# A helical minibinder against a PadR-family regulator

A surface that mixes nonpolar and charged side chains poses a double problem: a binder has to cover the oily patches without stranding a charge away from water or a partner. Here that surface belongs to a transcription regulator PadR N-terminal domain-containing protein from the Bacteroidota/Chlorobiota group.

Target sequence: MYICHMYSSELIKGTLKTIVLNLLKEQGRMYGYEITQRVKELTDEKIQITEGALYPTLHSLEKQGQLKTEKEYIGKRVRKYYSLTEEGKVMADERVNEFADFINTMKFLLDLKGGINNA

Starting minibinder, 67 residues: SNSPANRARREIIEGILAKLQLMYRLLRMRLRRLPDQNGPEARAVRRLMRLIRDLSADLRRIYRALQ

Predicted starting complex, target first:
Amino acid sequence: MYICHMYSSELIKGTLKTIVLNLLKEQGRMYGYEITQRVKELTDEKIQITEGALYPTLHSLEKQGQLKTEKEYIGKRVRKYYSLTEEGKVMADERVNEFADFINTMKFLLDLKGGINNA
Amino acid sequence: SNSPANRARREIIEGILAKLQLMYRLLRMRLRRLPDQNGPEARAVRRLMRLIRDLSADLRRIYRALQ
């Protein structure tokens, strides 16, 4: 099941950016496949992002100056590693605050509905 | 009730719970690496982790009520 098809709102897309930035902040540089595997591991396989679904986010973050890339040769293969720029490190922290706001909004909305137990 | 609407609600909650779990684990890794475990950054991270835990518990309760 592909997470990008489940989430179409701008908030959901912003959450993937937050995940990628904070994953790179905690793990250091990673290449694309490695990112998909780490997300899968950290969610006990409940989120399985394909490389194709991931790359638009990586490209957007790189274009915005939040990621940088470097190539490394593994035998005849070339791996493209992503890491945070200094701007990316700042943005990772700022997006965590946005995530906290999302949580508070969700909790507020759930409290307004009186527990949503009457289904 | 196991209506089609309730199944859709359960699937949405599952997706949110998975994202909350991922962020919780990333924050825990960040917390373990902070040099000052009693500093303001550590306290802010722990506060956010508690918020995630609390919301996750509420969502799991709602999820079970949709059975």
């Amino acid at each position: 099941m592909y997470i990008c098809h489940m989430y179409s709102s701008e908030l959901i897309k912003g959450t993937l950016k937050t995940i990628v930035l904070n994953l790179l902040k905690e793990q250091g540089r990673m290449y694309g496949y490695e990112i998909t595997q780490r997300v899968k591991e950290l969610t006990d396989e409940k989120i399985q992002i394909t490389e194709g679904a991931l790359y638009p986010t990586l490209h957007s973050l790189e274009k915005q100056g939040q990621l940088k890339t470097e190539k490394e040769y593994i035998g005849k293969r070339v791996r493209k590693y992503y890491s945070l720029t200094e701007e990316g490190k700042v943005m990772a922290d700022e997006r965590v605050n946005e995530f906290a706001d999302f949580i508070n909004t969700m909790k507020f909305l759930l409290d307004l509905k009186g527990g949503i137990n009457n289904a | 009730s196991n209506s089609p609407a309730n199944r859709a609600r359960r699937e949405i909650i599952e997706g949110i719970l998975a994202k909350l779990q991922l962020m919780y684990r990333l924050l825990r890794m960040r917390l373990r690496r902070l040099p000052d475990q009693n500093g303001p950054e550590a306290r802010a991270v722990r506060r956010l982790m508690r918020l995630i835990r609390d919301l996750s518990a509420d969502l799991r309760r709602i999820y079970r009520a949709l059975q």

All structures and outcomes are computed rather than measured, so every effect on binding is a prediction. Each variant is made from, and compared with, the best design so far, called the reference.

## The central helical face and its charged rim

L22Q scores far below the reference. In the starting design, Leu22 on binder helix 1 nestles among target Ile19, Val39, Leu42 and Thr43. With glutamine the model finds no reliable pose, probably because an amide is costly to bury in this largely nonpolar pocket.

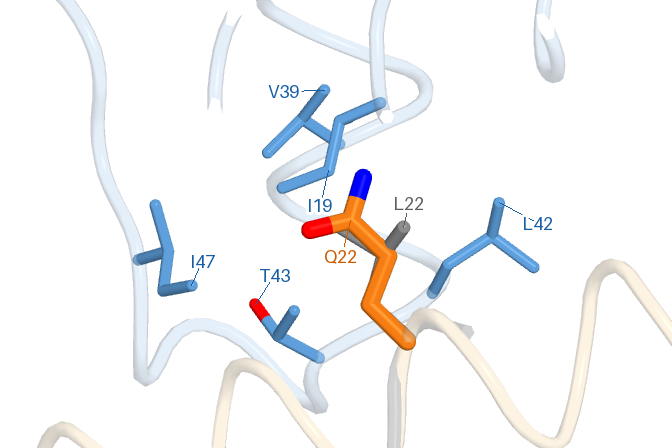
L22Q near target Ile19, Val39, Leu42 and Thr43, with the old side chain gray, the new one orange and target residues blue. Only one of the repeated predictions is pictured each time, with dashes for its possible hydrogen bonds; a bond that most other predictions lack is treated as absent in the text.

For M23A with D58E, the predicted effect is strongly negative. Binder Met23 lies against target Thr18 and Phe99, while Asp58 on binder helix 2 pairs with target Lys107. Alanine removes packing surface and glutamate lengthens the acid, but the complex is too uncertain to show which matters.

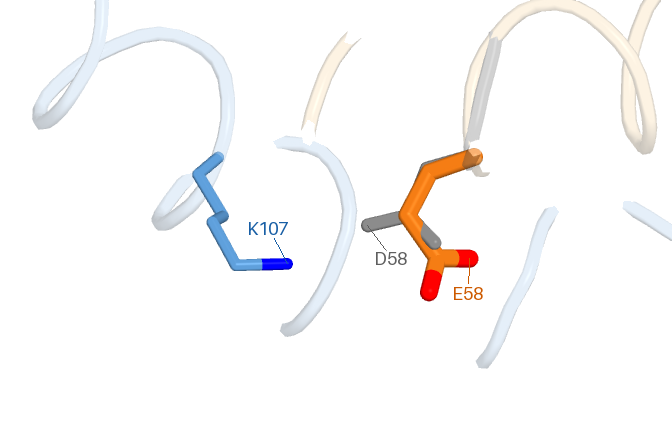
D58E beside target Lys107.

L26W is much less likely to bind, by the model. The leucine fits against target Asn22, Leu23 and Leu42. Tryptophan leaves the binder without a settled placement, perhaps because its rigid rings need more room.

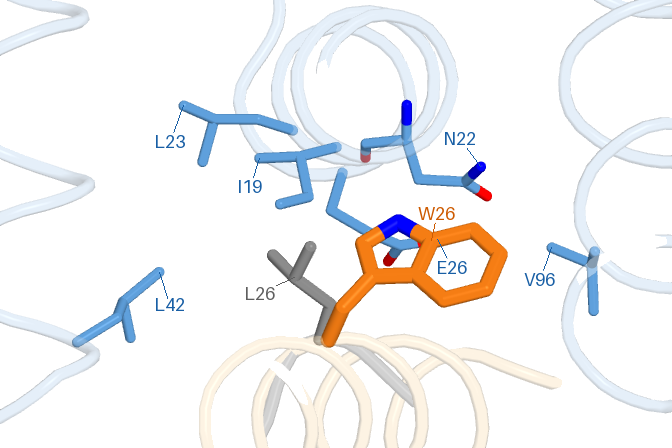
L26W among target Asn22, Leu23, Glu26 and Leu42.

Together, K19S and R30Y score far below the reference. Binder Lys19 rests on target Thr15, and binder Arg30 contacts target Glu26 and forms a salt bridge with target Asp93. No dependable pose emerges; the shorter serine, the loss of the arginine's charge or both could be responsible.

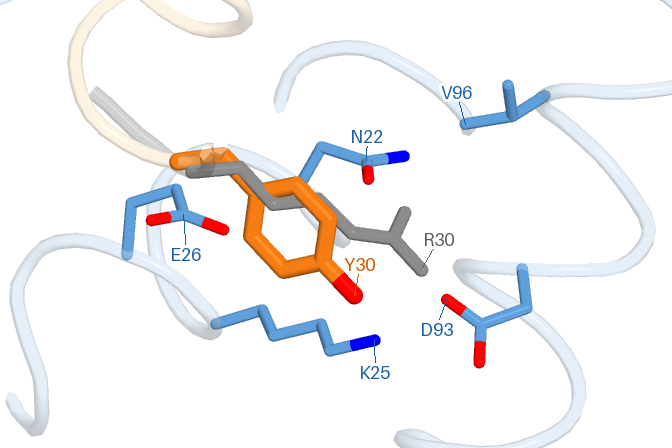
R30Y near target Lys25, Glu26 and Asp93.

I52V has a strongly negative predicted effect. Ile52, on binder helix 2, meets target Phe99 and Ile103. Valine is only one carbon smaller, yet the docking becomes uncertain, suggesting that the starting interface has little packing to spare.

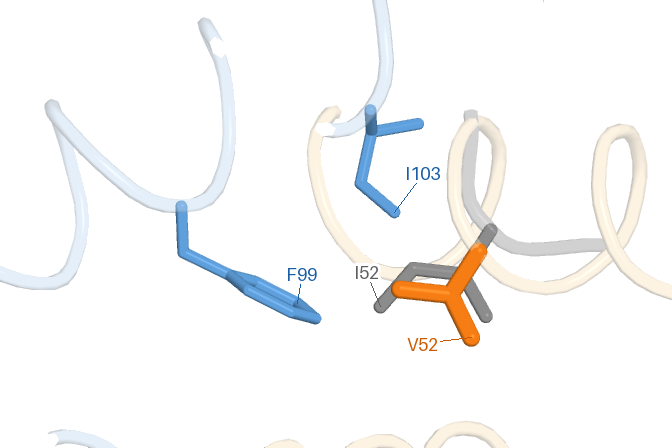
I52V beside target Phe99 and Ile103.

With R33Q, the design scores far below the reference. The arginine forms a salt bridge with target Glu26 and hydrogen-bonds to its backbone. Glutamine is shorter and neutral, which may explain why the model cannot place this variant securely.

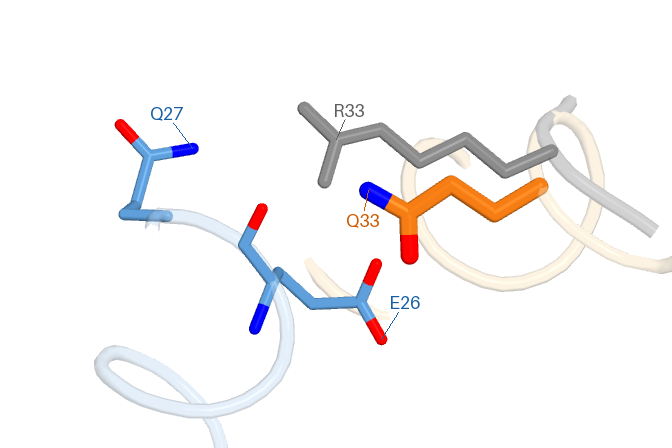
R33Q near target Glu26 and Gln27.

M23I plus R33K makes binding much less likely, by the model. Isoleucine puts a branched shape where methionine meets target Thr18 and Phe99, and lysine offers target Glu26 the same charge with fewer hydrogen-bond donors. Without a trustworthy pose, neither replacement can be singled out.

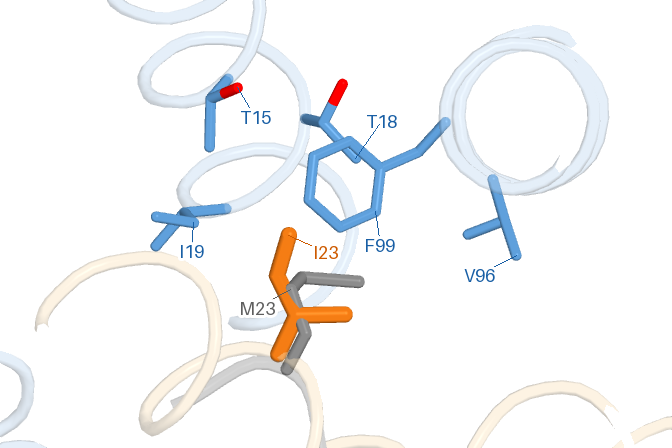
M23I among target Thr18, Ile19, Val96 and Phe99.

The variant carrying M29L and R61E scores below the reference. Binder Met29 leans on target Leu42, whereas binder Arg61 has no consistent partner. The new complex is poorly defined, so a change in packing cannot be separated from the charge reversal.

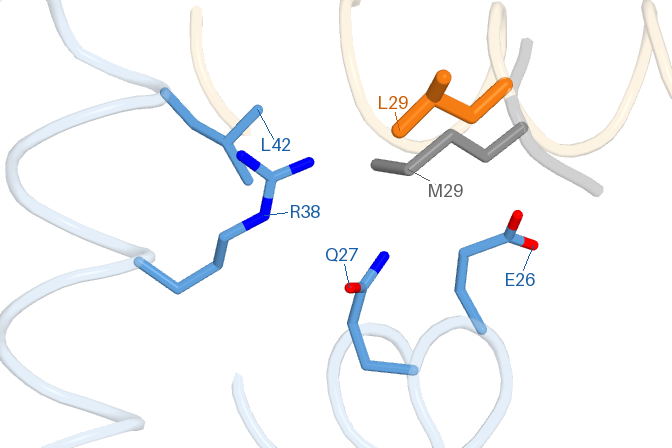
M29L near target Glu26, Gln27, Arg38 and Leu42.

The predicted effect of R30Q is strongly negative. Although the arginine sits close to the like charge of target Lys25, it also pairs with target Asp93. Glutamine gives no reliable pose, suggesting that the attraction outweighs the repulsion. The starting design remains the reference.

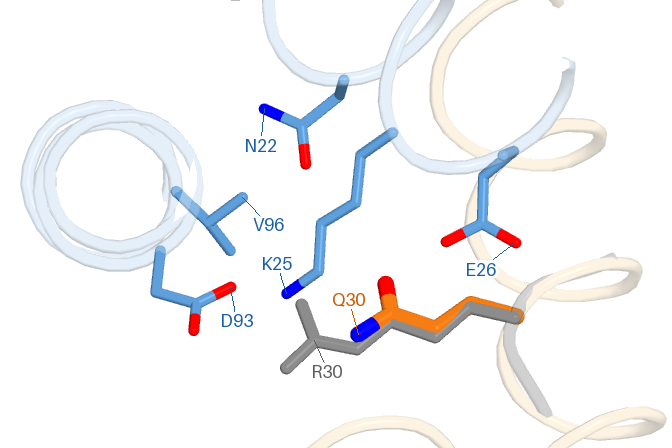
R30Q beside target Lys25, Glu26 and Asp93.

## The flanks of the binder helices

L51K with L59S scores above the reference, and both replacements are carried forward. Binder Leu51 only grazes target Ile103 and Asn104. The lysine has no steady partner, nor does binder position 59 before or after, and binder Met29 loses its packing against target Leu42. These contacts do not explain the gain.

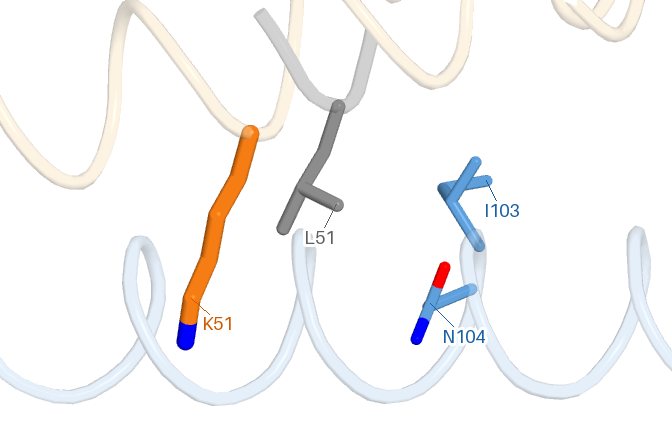
L51K near target Ile103 and Asn104.

M29E is less likely to bind, by the model. The methionine brushes target Glu26, Gln27, Arg38 and Leu42, while glutamate hydrogen-bonds to target Gln27. That bond may not repay the cost of bringing another acid near target Glu26.

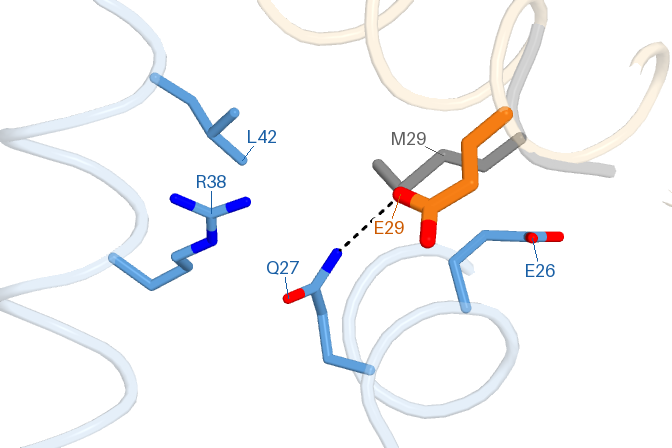
M29E among target Glu26, Gln27, Arg38 and Leu42.

Combining L20D and D58G has a strongly negative predicted effect. Aspartate puts a charge where leucine covers target Phe99 and Ile103. Glycine removes the salt bridge to target Lys107 and tends to loosen helices. Either could account for the lack of a well-defined complex.

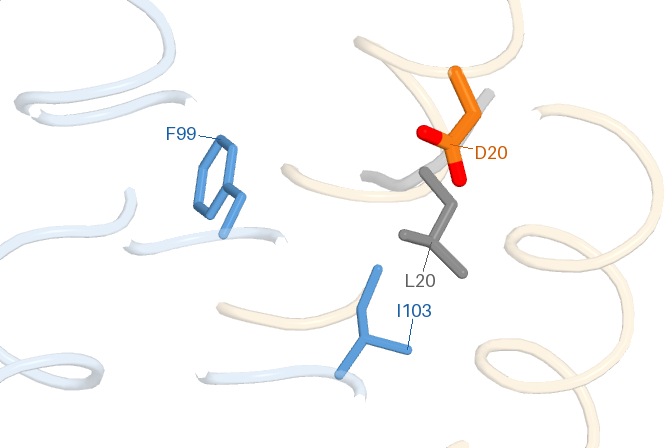
L20D beside target Phe99 and Ile103.

R25M scores below the reference. Methionine preserves the arginine's packing against target Leu42, but loses both the hydrogen bond to that residue's backbone and the salt bridge to target Asp44. The arginine's polar tip therefore appears useful.

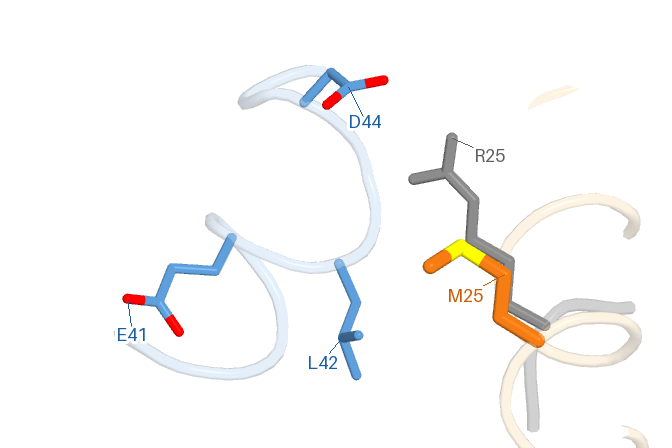
R25M near target Glu41, Leu42 and Asp44.

## The target's Phe99 patch and C-terminal helix

For K19F, the predicted effect is positive, and this variant becomes the reference. Lysine contacts only target Thr15, whereas phenylalanine also reaches target Thr18, Ile19 and Phe99. The ring plausibly fills this weakly polar patch better. It takes over Phe99 from binder Leu20 and Met23, while binder Ile16 gains contact with target Ile103.

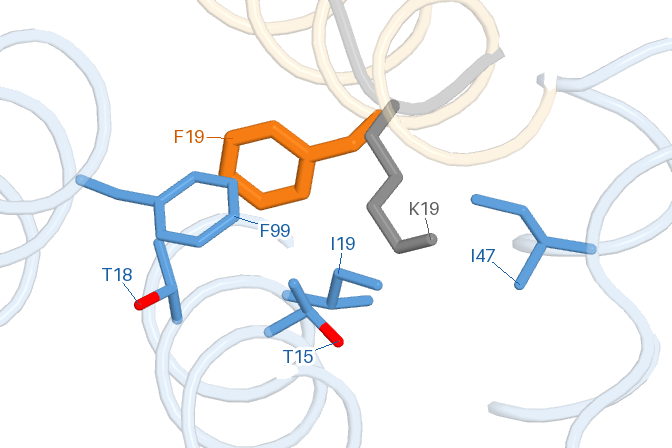
K19F among target Thr15, Thr18, Ile19 and Phe99.

K51Q with L55T scores about level with the reference, which is retained. Binder Lys51 by now lies against target Ala100 and pairs with target Asp101; glutamine instead hydrogen-bonds to target Asn104. Binder Leu55 covers target Ala100, Ile103 and Asn104, while threonine keeps only Ile103. New packing elsewhere, including binder Ile13 against target Leu110, may offset the losses.

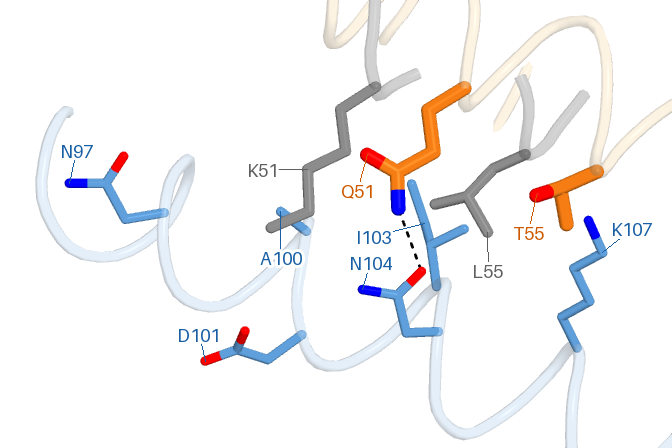
K51Q and L55T near target Ala100, Asp101, Ile103 and Asn104.

By the model, R30Q with D58Q is less likely to bind. Binder Gln30 still contacts target Lys25 and Glu26, and binder Gln58 hydrogen-bonds to target Lys107, but the salt bridges to target Asp93 and Lys107 disappear. Neutral amides seem poor substitutes for these charges, although binder Gln21 also loses hydrogen bonds.

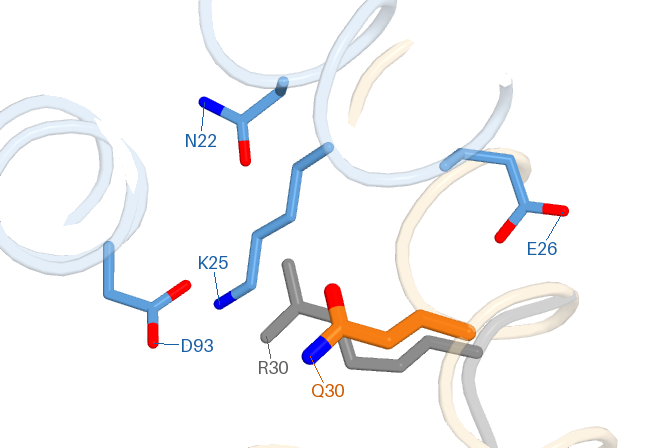
R30Q among target Asn22, Lys25, Glu26 and Asp93.

S59L scores above the reference and is kept, restoring the starting residue. Serine has no lasting contact, whereas leucine now meets target Ile103, and binder Ile12 and Ile13 settle against target Leu110. Broader nonpolar burial probably helps. This also hints that L51K drives the earlier paired gain, though the background has since changed.

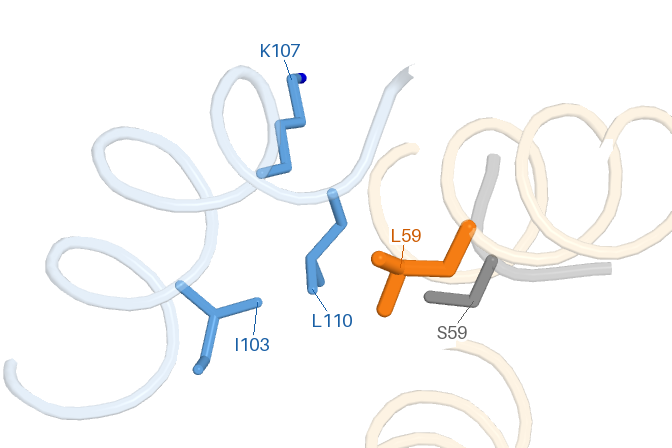
S59L near target Ile103, Lys107 and Leu110.

## The target's Lys46–Ile47 loop and neighboring helices

A18G with L59K has a strongly negative predicted effect. Alanine tucks against target Lys46 and Ile47, which glycine hardly reaches. At binder position 59, lysine trades contact with target Ile103 for contact with target Lys107. Packing on target Leu110 also thins, so reduced nonpolar burial is a plausible cause, arising from either replacement or both.

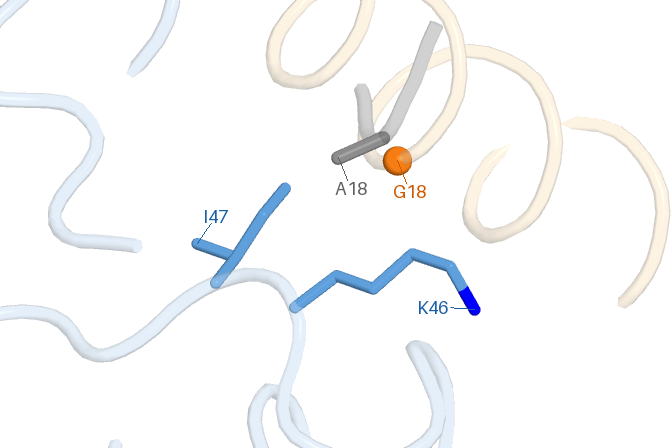
A18G beside target Lys46 and Ile47.

The pair A18Y and L26Y scores far below the reference. Binder Tyr18 keeps target Ile47, loses Lys46, and reaches target Ile12 and the backbone of target Gln48. Binder Tyr26 adds packing against target Ile19 and Leu42 and hydrogen-bonds to target Glu26. However, the binder shifts, and its Arg9, Ile12 and Ile13 all leave target Leu110. The larger rings may gain local contacts at the expense of overall fit.

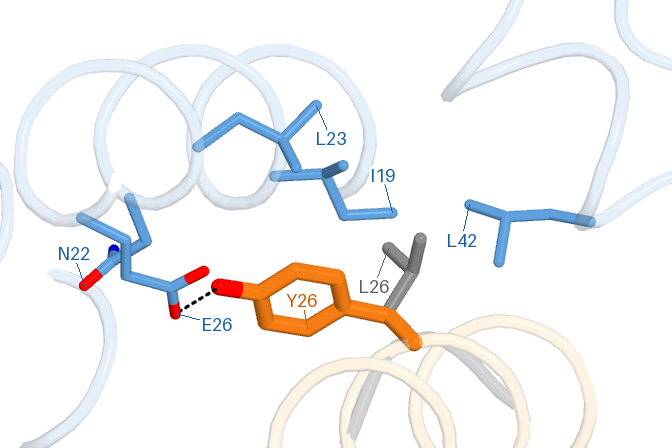
L26Y near target Ile19, Asn22, Leu23, Glu26 and Leu42, with the earlier binder overlaid on the new pose.

## The whole interface

The best design carries K19F and L51K, with leucine back at position 59, and scores far above the starting design with a confidently predicted interface.

Its sequence: SNSPANRARREIIEGILAFLQLMYRLLRMRLRRLPDQNGPEARAVRRLMRKIRDLSADLRRIYRALQ

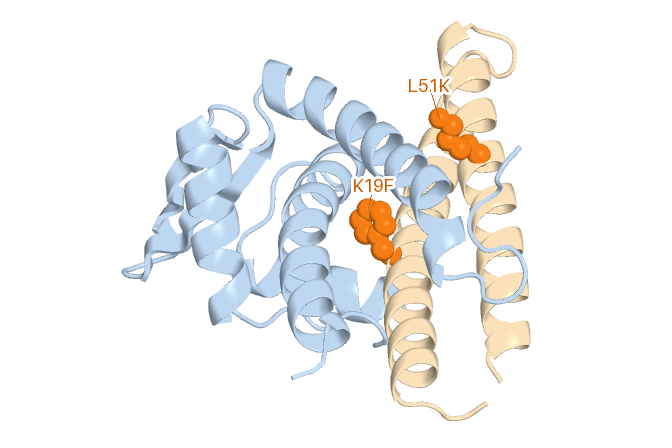
The final complex, with the target pale blue, the binder pale orange and side chains that differ from the start as orange spheres.

The predictions favor a continuous nonpolar face on binder helix 1. It has an aromatic ring at position 19 against target Thr15, Thr18, Ile19 and Phe99, leucines at 22 and 26, methionine at 23, and alanine at 18 beside the target loop. Binder Ile12, Ile13 and Ile16 extend this face toward target Ile103 and Leu110, while Leu55 and Leu59 on binder helix 2 also cover Ile103.

Around that core, the model prefers complementary charges: binder Arg30 for target Asp93, binder Arg33 for target Glu26 and, less certainly, binder Asp58 for target Lys107. Binder Arg25 supplies a hydrogen bond to the target backbone. Binder Lys51 pairs with target Asp101, although glutamine is tolerated there alongside L55T.

The predictions argue against polar side chains in the core, an acid at binder position 29, and neutral replacements for the rim arginines. Size matters too: trimming binder Ile52 is costly in the starting design, and both variants with a large ring at binder position 26 score far below their references.